# A minibinder against a helical face of lumazine synthase

Let's begin with a phenylalanine. It is the first of three in a row on a helix of our target, 6,7-dimethyl-8-ribityllumazine synthase from Pseudomonadota, an enzyme of riboflavin biosynthesis. Around it lie histidines, a tyrosine and several charged side chains.

Here is the target: MSQSTSILPPHSLPENLLPDGKKIAYVQAGWHREIVEQSQFAFTDHLLDQGVSRDQIAVFDVPGSLEIPLQCKLLANSGDFALIVAAGLIVDGGIYRHDFVASTVLDSMMSVQLETTVPILSVVLTPHHYSGDQAHHDFFFEHFKYKGEEAGRACLQTLENIYRMKQAV

And here is our starting binder, 72 residues long: SYAKFEEDENGASYFALIPKKEDRTEDDIVNEAIEAAREVAKEEGYEINPEVESYDSSDGKGLFVAIKMEPV

Backbone model:
């Protein structure tokens, strides 16, 4: 509301924000899919509202969060994607300790990003306490929507920053 | 209702999903979230950003409130 008189979408998005026909990848884990996919819907809606074409967004499903880093590396190495978003919900109660799984996934995503120089944005949430009751379900259902839209804004800002870096050189 | 405090190296956020009731306005709900967020911010060393975002929940039964925080 502090910018209620401003035009929400800026016209500063250049037509070549996605150079060489590159796309945006969205990788989502299968556990808690009803919750996690809310981020994909909100992300996609935001990008469409900002002028990205539906055929420029590709969604990839992986079984669980431990499968996210390899999928990201394969997508990054393909040369087809300018940016990757990865989404998942890592909760306590599996065979492995929650904090171990969470740090392994997030550290590996960072390593892939730095190694490949393809940005990887995280919507991988790692709540310490998740009971699975209706109140937790409802909260994370809405929270993932919020995070998805936030990732959409971050995606476009990241692409614009990279575009500007290329123009300045 | 459920609430979550999130922290990173540059700031924090407070999120809450608060049920609607017939005798409460959306402003009442937002103010409840703001008061709770201020208490958490005080404990954690933050100040809240007065620009508060709110959204109807998908089932229409609650209000999802997001409050950004800045380090003191």
């Amino acid at each position: 509301m502090s910018q209620s008189t401003s035009i929400l979408p800026p016209h500063s998005l250049p037509e070549n924000l996605l150079p060489d026909g590159k796309k945006i990848a969205y990788v989502q884990a299968g556990w808690h899919r009803e919750i996690v996919e809310q981020s994909q819907f909100a992300f996609t809606d935001h990008l469409l509202d900002q002028g990205v074409s539906r055929d420029q967004i590709a969604v990839f499903d992986v079984p669980g969060s431990l499968e996210i880093p390899l999928q990201c590396k394969l997508l990054a190495n393909s040369g087809d994607f300018a940016l990757i978003v990865a989404a998942g919900l890592i909760v306590d109660g599996g065979i492995y300790r929650h904090d171990f799984v969470a740090s392994t996934v997030l550290d590996s995503m960072m390593s892939v990003q730095l190694e490949t120089t393809v940005p990887i944005l995280s919507v991988v949430l790692t709540p310490h306490h998740y009971s699975g009751d209706q109140a937790h379900h409802d909260f994370f259902f809405e929270h993932f929507k919020y995070k998805g839209e936030e990732a959409g804004r971050a995606c476009l800002q990241t692409l614009e920053n990279i575009y500007r870096m290329k123009q300045a050189v | 209702s459920y609430a979550k405090f999130e922290e990173d190296e540059n700031g924090a956020s407070y999120f809450a999903l608060i049920p609607k009731k017939e005798d409460r306005t959306e402003d009442d709900i937002v103010n409840e979230a703001i008061e709770a967020a201020r208490e958490v911010a005080k404990e954690e060393g933050y100040e809240i950003n007065p620009e508060v975002e709110s959204y109807d929940s998908s089932d229409g039964k609650g209000l999802f409130v997001a409050i950004k925080m800045e380090p003191v």

Every structure and every binding outcome we discuss is computed, and none is measured.

That phenylalanine is the target's Phe139. The binder meets it with a set of strands, from which Tyr2, Lys4, Phe15, Leu17 and Phe64 all reach its ring. A script chooses the swaps, always in the binder, and we compare each candidate with the incumbent, the best design so far.

## p.Ala16Arg/p.Leu17Asn

Predicted affinity for the p.Ala16Arg/p.Leu17Asn variant goes down sharply. Both positions lie on the binder's second strand. In the incumbent, Ala16 only grazes the target's Phe139, while Leu17 rests against Asp138, Phe139 and Glu142.

The candidate has no reliable bound arrangement, so we have no new contacts to inspect. Polar asparagine is plausibly a poor substitute for leucine beside an aromatic ring, but the arginine arrives with it and we cannot divide the blame. The starting design stays.

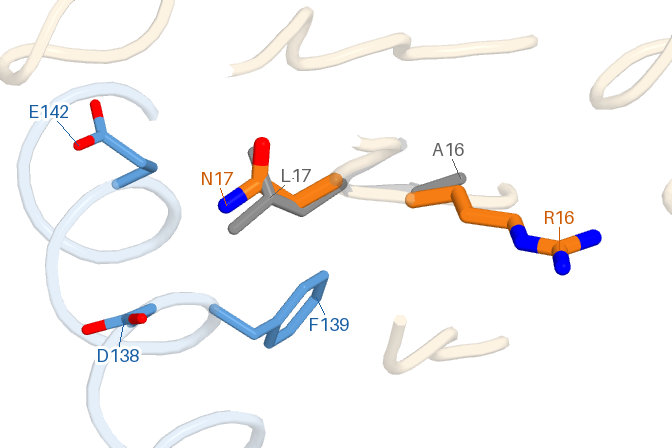
The binder's p.Ala16Arg/p.Leu17Asn with the target's Asp138, Phe139 and Glu142, showing old side chains in gray, new ones in orange and target residues in blue. Dashes in these pictures mark polar contacts in a single prediction; a bond that most other predictions lack is treated as absent in the text.

## p.Ser58Ala/p.Phe64His

The p.Ser58Ala/p.Phe64His pair renders the binder much less potent at binding the target, by prediction. The binder's Ser58, in a loop, leans on the target's Phe141 and hydrogen-bonds to Glu142 and Lys145. Its Phe64, on the fifth strand, lies across Phe139, Glu142, His143 and Tyr146.

Again the model cannot place the candidate with confidence. Alanine has no hydroxyl, and histidine is smaller and more polar than phenylalanine, so either swap could be costly. We keep neither.

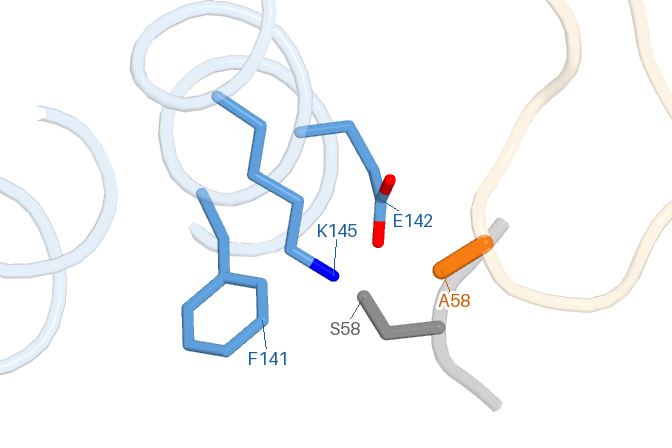
The binder's p.Ser58Ala with the target's Phe141, Glu142 and Lys145.

## p.Asn10Phe

The p.Asn10Phe swap has essentially no effect on predicted binding. Position 10 sits in a binder loop, and neither asparagine nor phenylalanine keeps up any contact with the target. A large hydrophobic ring presumably offers little without a surface to cover. The incumbent stands.

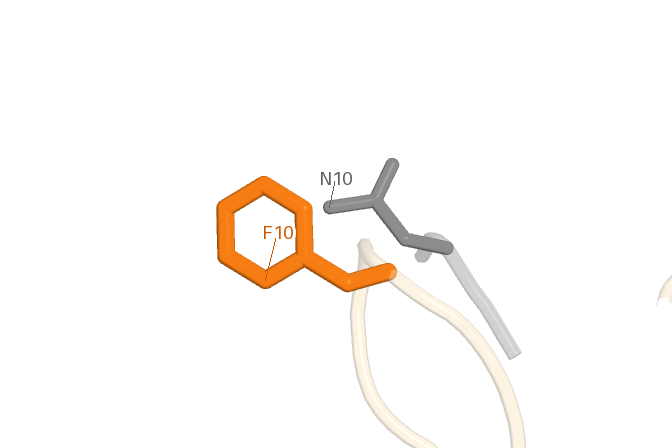
The binder's p.Asn10Phe, with no target residue near enough to draw.

## p.Tyr2Arg/p.Tyr55His

The computed binding call for p.Tyr2Arg/p.Tyr55His is a loss. On the binder's first strand, Tyr2 lies against the target's His136 and Phe139. Arginine keeps those partners, reaches Ala135 and adds a salt bridge to Asp133. On the fourth strand, Tyr55 rests on the target's Tyr146, whereas histidine merely brushes Glu142.

So a new salt bridge does not guarantee a better candidate. The cost may lie in giving up either aromatic ring, and the pair is dropped.

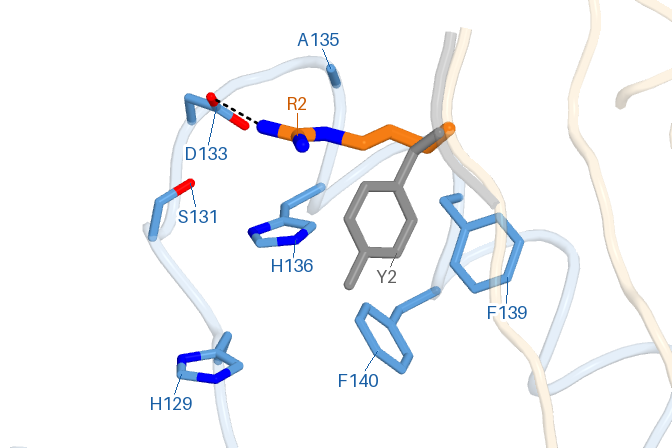
The binder's p.Tyr2Arg among target residues including Asp133, Ala135, His136 and Phe139.

## p.Glu6Ala

Predicted affinity for the p.Glu6Ala variant falls a long way. The binder's Glu6, on the first strand, hydrogen-bonds to the target's His143 and forms a salt bridge with Lys147. Alanine holds on to nothing. Elsewhere, the binder's Lys4 loses touch with Phe140, and its Tyr55 gains a hydrogen bond to the backbone of Glu142.

With a single swap, the inference is cleaner: this carboxylate appears to be a polar anchor, well matched to a histidine and a positive lysine. Glu6 stays.

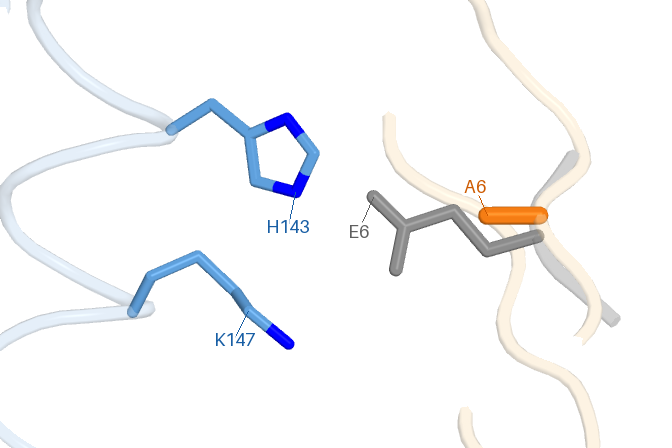
The binder's p.Glu6Ala with the target's His143 and Lys147.

## p.Lys4Glu/p.Ala66Ile

In the model, p.Lys4Glu/p.Ala66Ile renders the binder more potent at binding the target. At position 4 of the first strand, lysine lies against the target's Phe139 and Phe140, and glutamate keeps only Phe139. At position 66 of the fifth strand, alanine and isoleucine both meet Tyr146. Meanwhile, the binder's Glu53 loses its hydrogen bond to that tyrosine, and Tyr55 and Phe64 stop resting on it.

These contacts don't readily explain a gain. The bulkier isoleucine may cover Tyr146 better, or the charge reversal may help, but we cannot separate them. Both swaps go into the new incumbent.

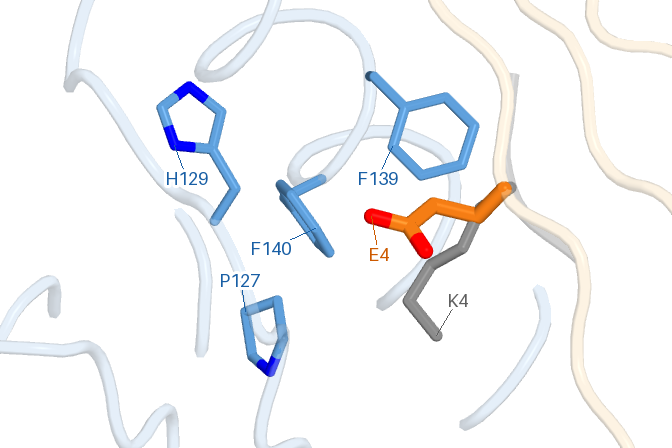
The binder's p.Lys4Glu with the target's Pro127, His129, Phe139 and Phe140.

## p.Tyr55Arg

The p.Tyr55Arg swap improves predicted binding. In our current incumbent, the binder's Tyr55 hydrogen-bonds to the backbone of the target's Glu142. Arginine instead forms a salt bridge with Glu149, farther along the helix.

Its length and positive charge seem well suited to that acidic partner, especially now that the tyrosine ring no longer lies on the target's Tyr146. We carry Arg55 forward.

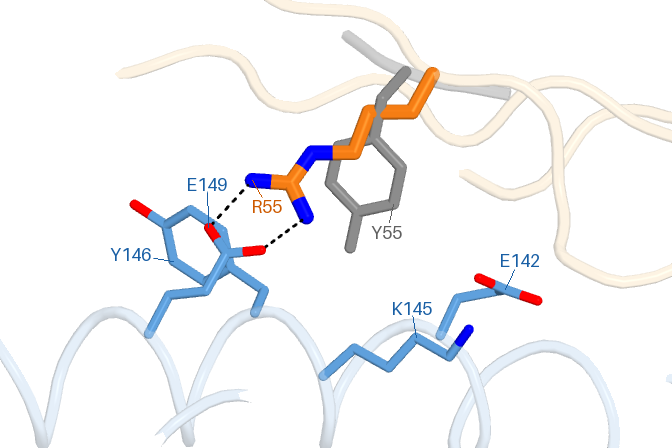
The binder's p.Tyr55Arg with the target's Glu142, Lys145, Tyr146 and Glu149.

## p.Lys68Arg

The computed binding call for p.Lys68Arg is no real change. The binder's Lys68, on the fifth strand, hydrogen-bonds to the target's Tyr146. Arginine preserves that bond but also sits near the target's Arg153, a like charge. Any repulsion seems too mild to register, and we keep the lysine.

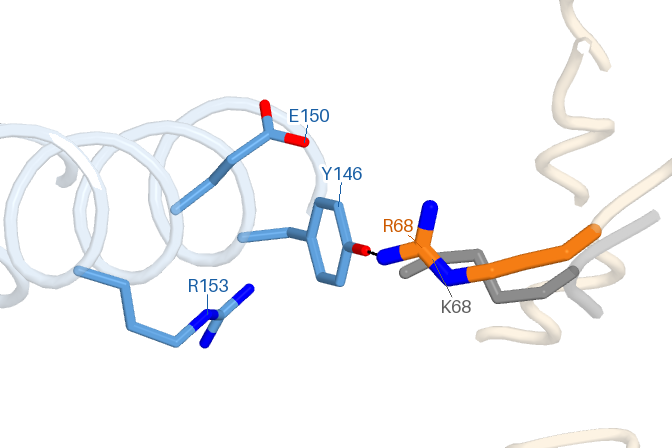
The binder's p.Lys68Arg with the target's Tyr146, Glu150 and Arg153.

## p.Glu4Met

Predicted affinity for the p.Glu4Met variant goes up. The binder's Glu4 touches only the target's Phe139, while methionine settles against Phe139, Phe140 and His143.

Think about those surroundings: they are all rings. A flexible, uncharged side chain can fit among them without the cost of pulling a carboxylate out of water, which is a likely reason for the gain. Met4 joins Arg55 and Ile66 in the incumbent.

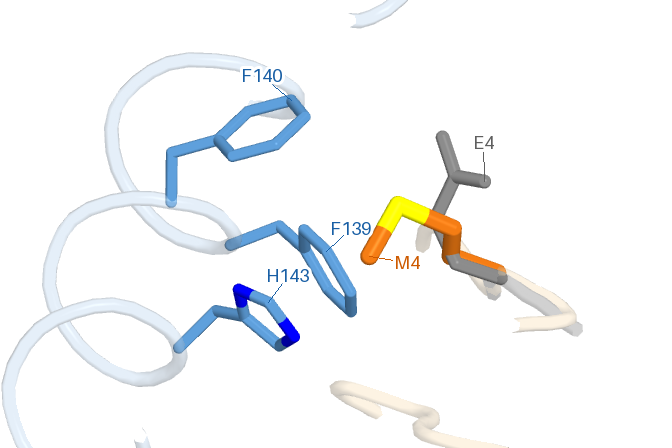
The binder's p.Glu4Met with the target's Phe139, Phe140 and His143.

## p.Asn10Leu

The p.Asn10Leu swap is predicted to leave the binder neither more nor less potent at binding the target. We are back in the binder loop where we tried phenylalanine, and leucine, like asparagine, finds no lasting partner. The position appears to lie outside the working interface, so Asn10 remains.

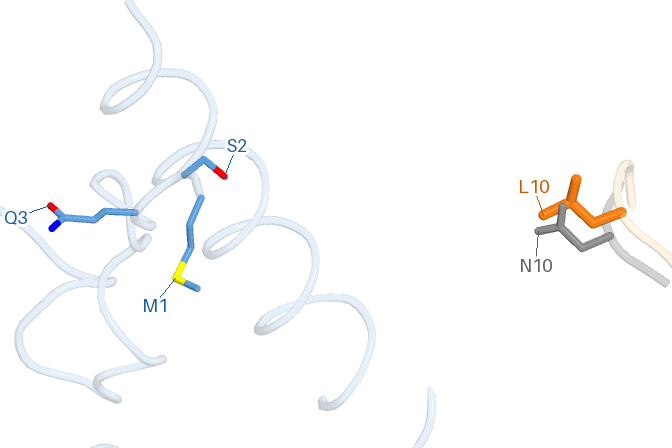
The binder's p.Asn10Leu with the target's Met1, Ser2 and Gln3.

## p.Glu51Asp

The p.Glu51Asp swap has no appreciable effect on modelled binding. It shortens an acidic side chain in another binder loop while keeping the charge. Neither version engages the target steadily, so there is probably little to win or lose. The incumbent is unchanged.

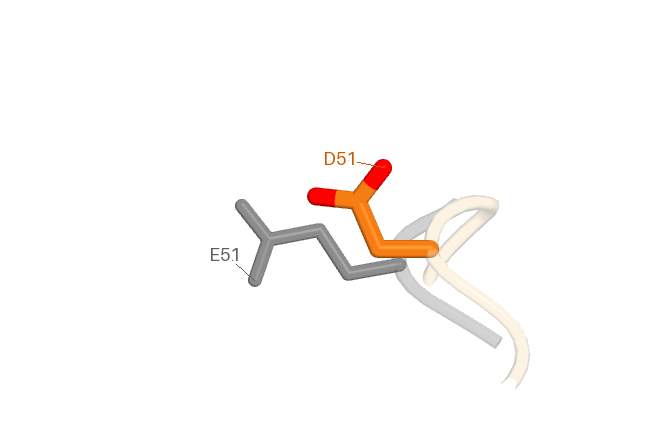
The binder's p.Glu51Asp, with no target residue within drawing range.

## p.Lys68Met

For p.Lys68Met, the predicted binding call is about even. Methionine cannot reproduce the hydrogen bond from the binder's Lys68 to the target's Tyr146, and it only skims that residue.

Compare this with the arginine candidate: keeping the bond and losing it come out much the same. We infer that it contributes little, and Lys68 stays by default.

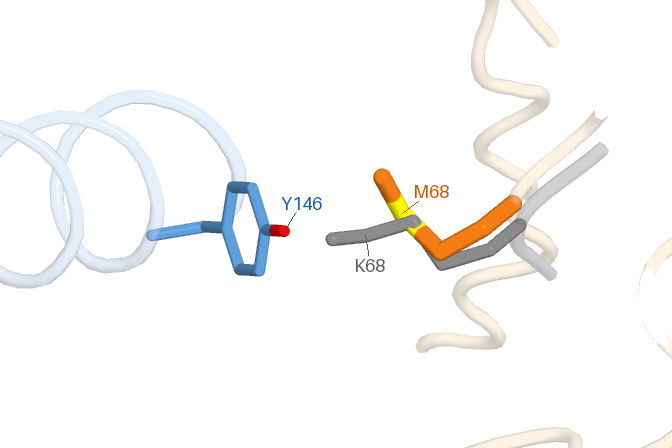
The binder's p.Lys68Met with the target's Tyr146.

## p.Arg55Tyr

Predicted affinity for the p.Arg55Tyr variant goes down. Restoring the binder's original tyrosine removes the salt bridge to the target's Glu149 and leaves just a glancing contact with Tyr146.

This is a useful check, because arginine now comes out ahead with either glutamate or methionine at binder position 4. That supports the idea that the charge pair matters, and we keep Arg55.

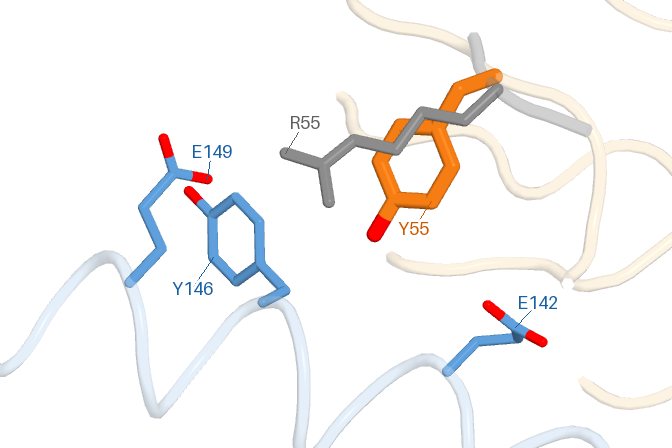
The binder's p.Arg55Tyr with the target's Glu142, Tyr146 and Glu149.

## p.Ala16Ile/p.Leu17Phe

The p.Ala16Ile/p.Leu17Phe pair renders the binder less potent in its predicted binding. Isoleucine at 16, like alanine, hardly reaches the target's Phe139. Phenylalanine at 17 meets Asp138, Phe139 and Glu142, just as leucine does, and the binder's Tyr2 picks up Phe140.

The contacts alone don't account for the loss. Extra bulk on the second strand may fit poorly, though we cannot say at which position. The pair is set aside.

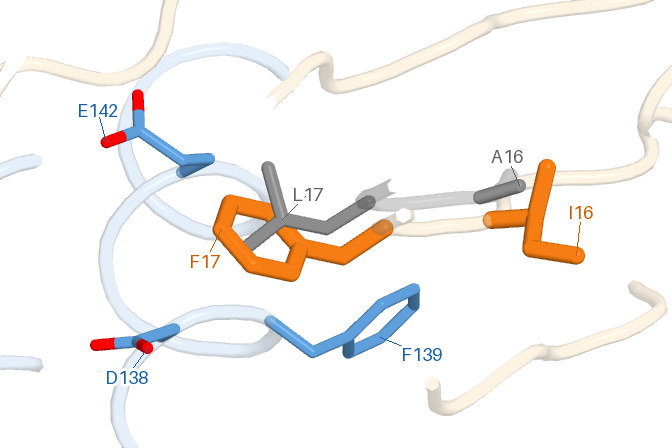
The binder's p.Ala16Ile/p.Leu17Phe with the target's Asp138, Phe139 and Glu142.

## p.Phe15His/p.Ala16Arg

The p.Phe15His/p.Ala16Arg pair weakens predicted binding. Histidine at 15, on the second strand, keeps phenylalanine's partners, the target's Phe139, His143 and Tyr146. Arginine at 16 is as marginal to Phe139 as alanine. Elsewhere, the binder's Lys68 loses its bond to Tyr146, and its Glu6 comes near the like-charged Glu150 of the target.

A more polar ring may suit this aromatic patch less well. But every candidate that changes Ala16 has lost ground, so that swap remains a suspect too. The incumbent holds.

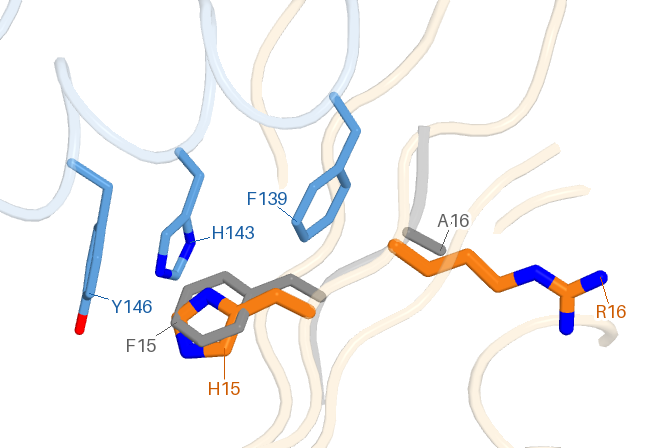
The binder's p.Phe15His/p.Ala16Arg with the target's Phe139, His143 and Tyr146.

## p.Glu9Asp/p.Phe64Leu

The computed binding call for p.Glu9Asp/p.Phe64Leu is a loss. Binder position 9, in a loop, has no stable target contact with either acid. The binder's Phe64 lies against the target's Phe139, Glu142 and His143, whereas leucine only grazes the first two. The binder's Glu6 also loses its hydrogen bond to His143, and Ser58 comes away from Phe141.

Position 64 is the likelier cause, although it is not tested alone. A broad, nonpolar ring may support the neighboring contacts, which would also fit the earlier histidine result. We keep the incumbent.

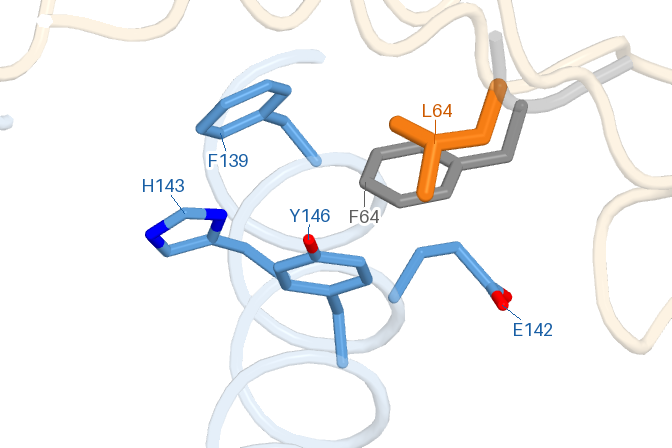
The binder's p.Phe64Leu with the target's Phe139, Glu142, His143 and Tyr146.

## The design with p.Lys4Met/p.Tyr55Arg/p.Ala66Ile

Our best design is the one reached with p.Glu4Met: SYAMFEEDENGASYFALIPKKEDRTEDDIVNEAIEAAREVAKEEGYEINPEVESRDSSDGKGLFVIIKMEPV

It is predicted to bind far better than the starting design, and its modelled interface is a confident one.

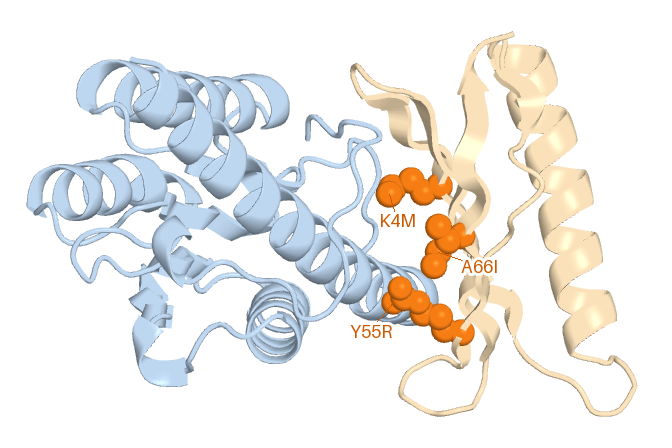
The whole final complex, with the target in pale blue, the binder in pale orange and the side chains that differ from the start as orange spheres.

So what does this target want? The predictions favor nonpolar cover for its Phe139, Phe140, His143 and Tyr146. In the binder, methionine at 4 has the most direct support. Tyr2, Phe15, Leu17, Phe64 and Ile66 complete that surface, though our evidence for them comes from paired swaps.

Around it, the predictions favor well-placed polar partners: a glutamate at binder position 6 for the target's His143 and Lys147, and an arginine at 55 for its Glu149. The binder's Ser58, bonded to Glu142, and its small Ala16 are also worth keeping, with the same caution about pairs.

They argue against removing the acid at binder position 6 or placing one at 4, and, more tentatively, against making 15, 17 or 64 more polar, enlarging 17 or shrinking 64. The swaps tried at 10, 51 and 68 make little predicted difference, so put your effort into the aromatic face of the helix and the charges that border it.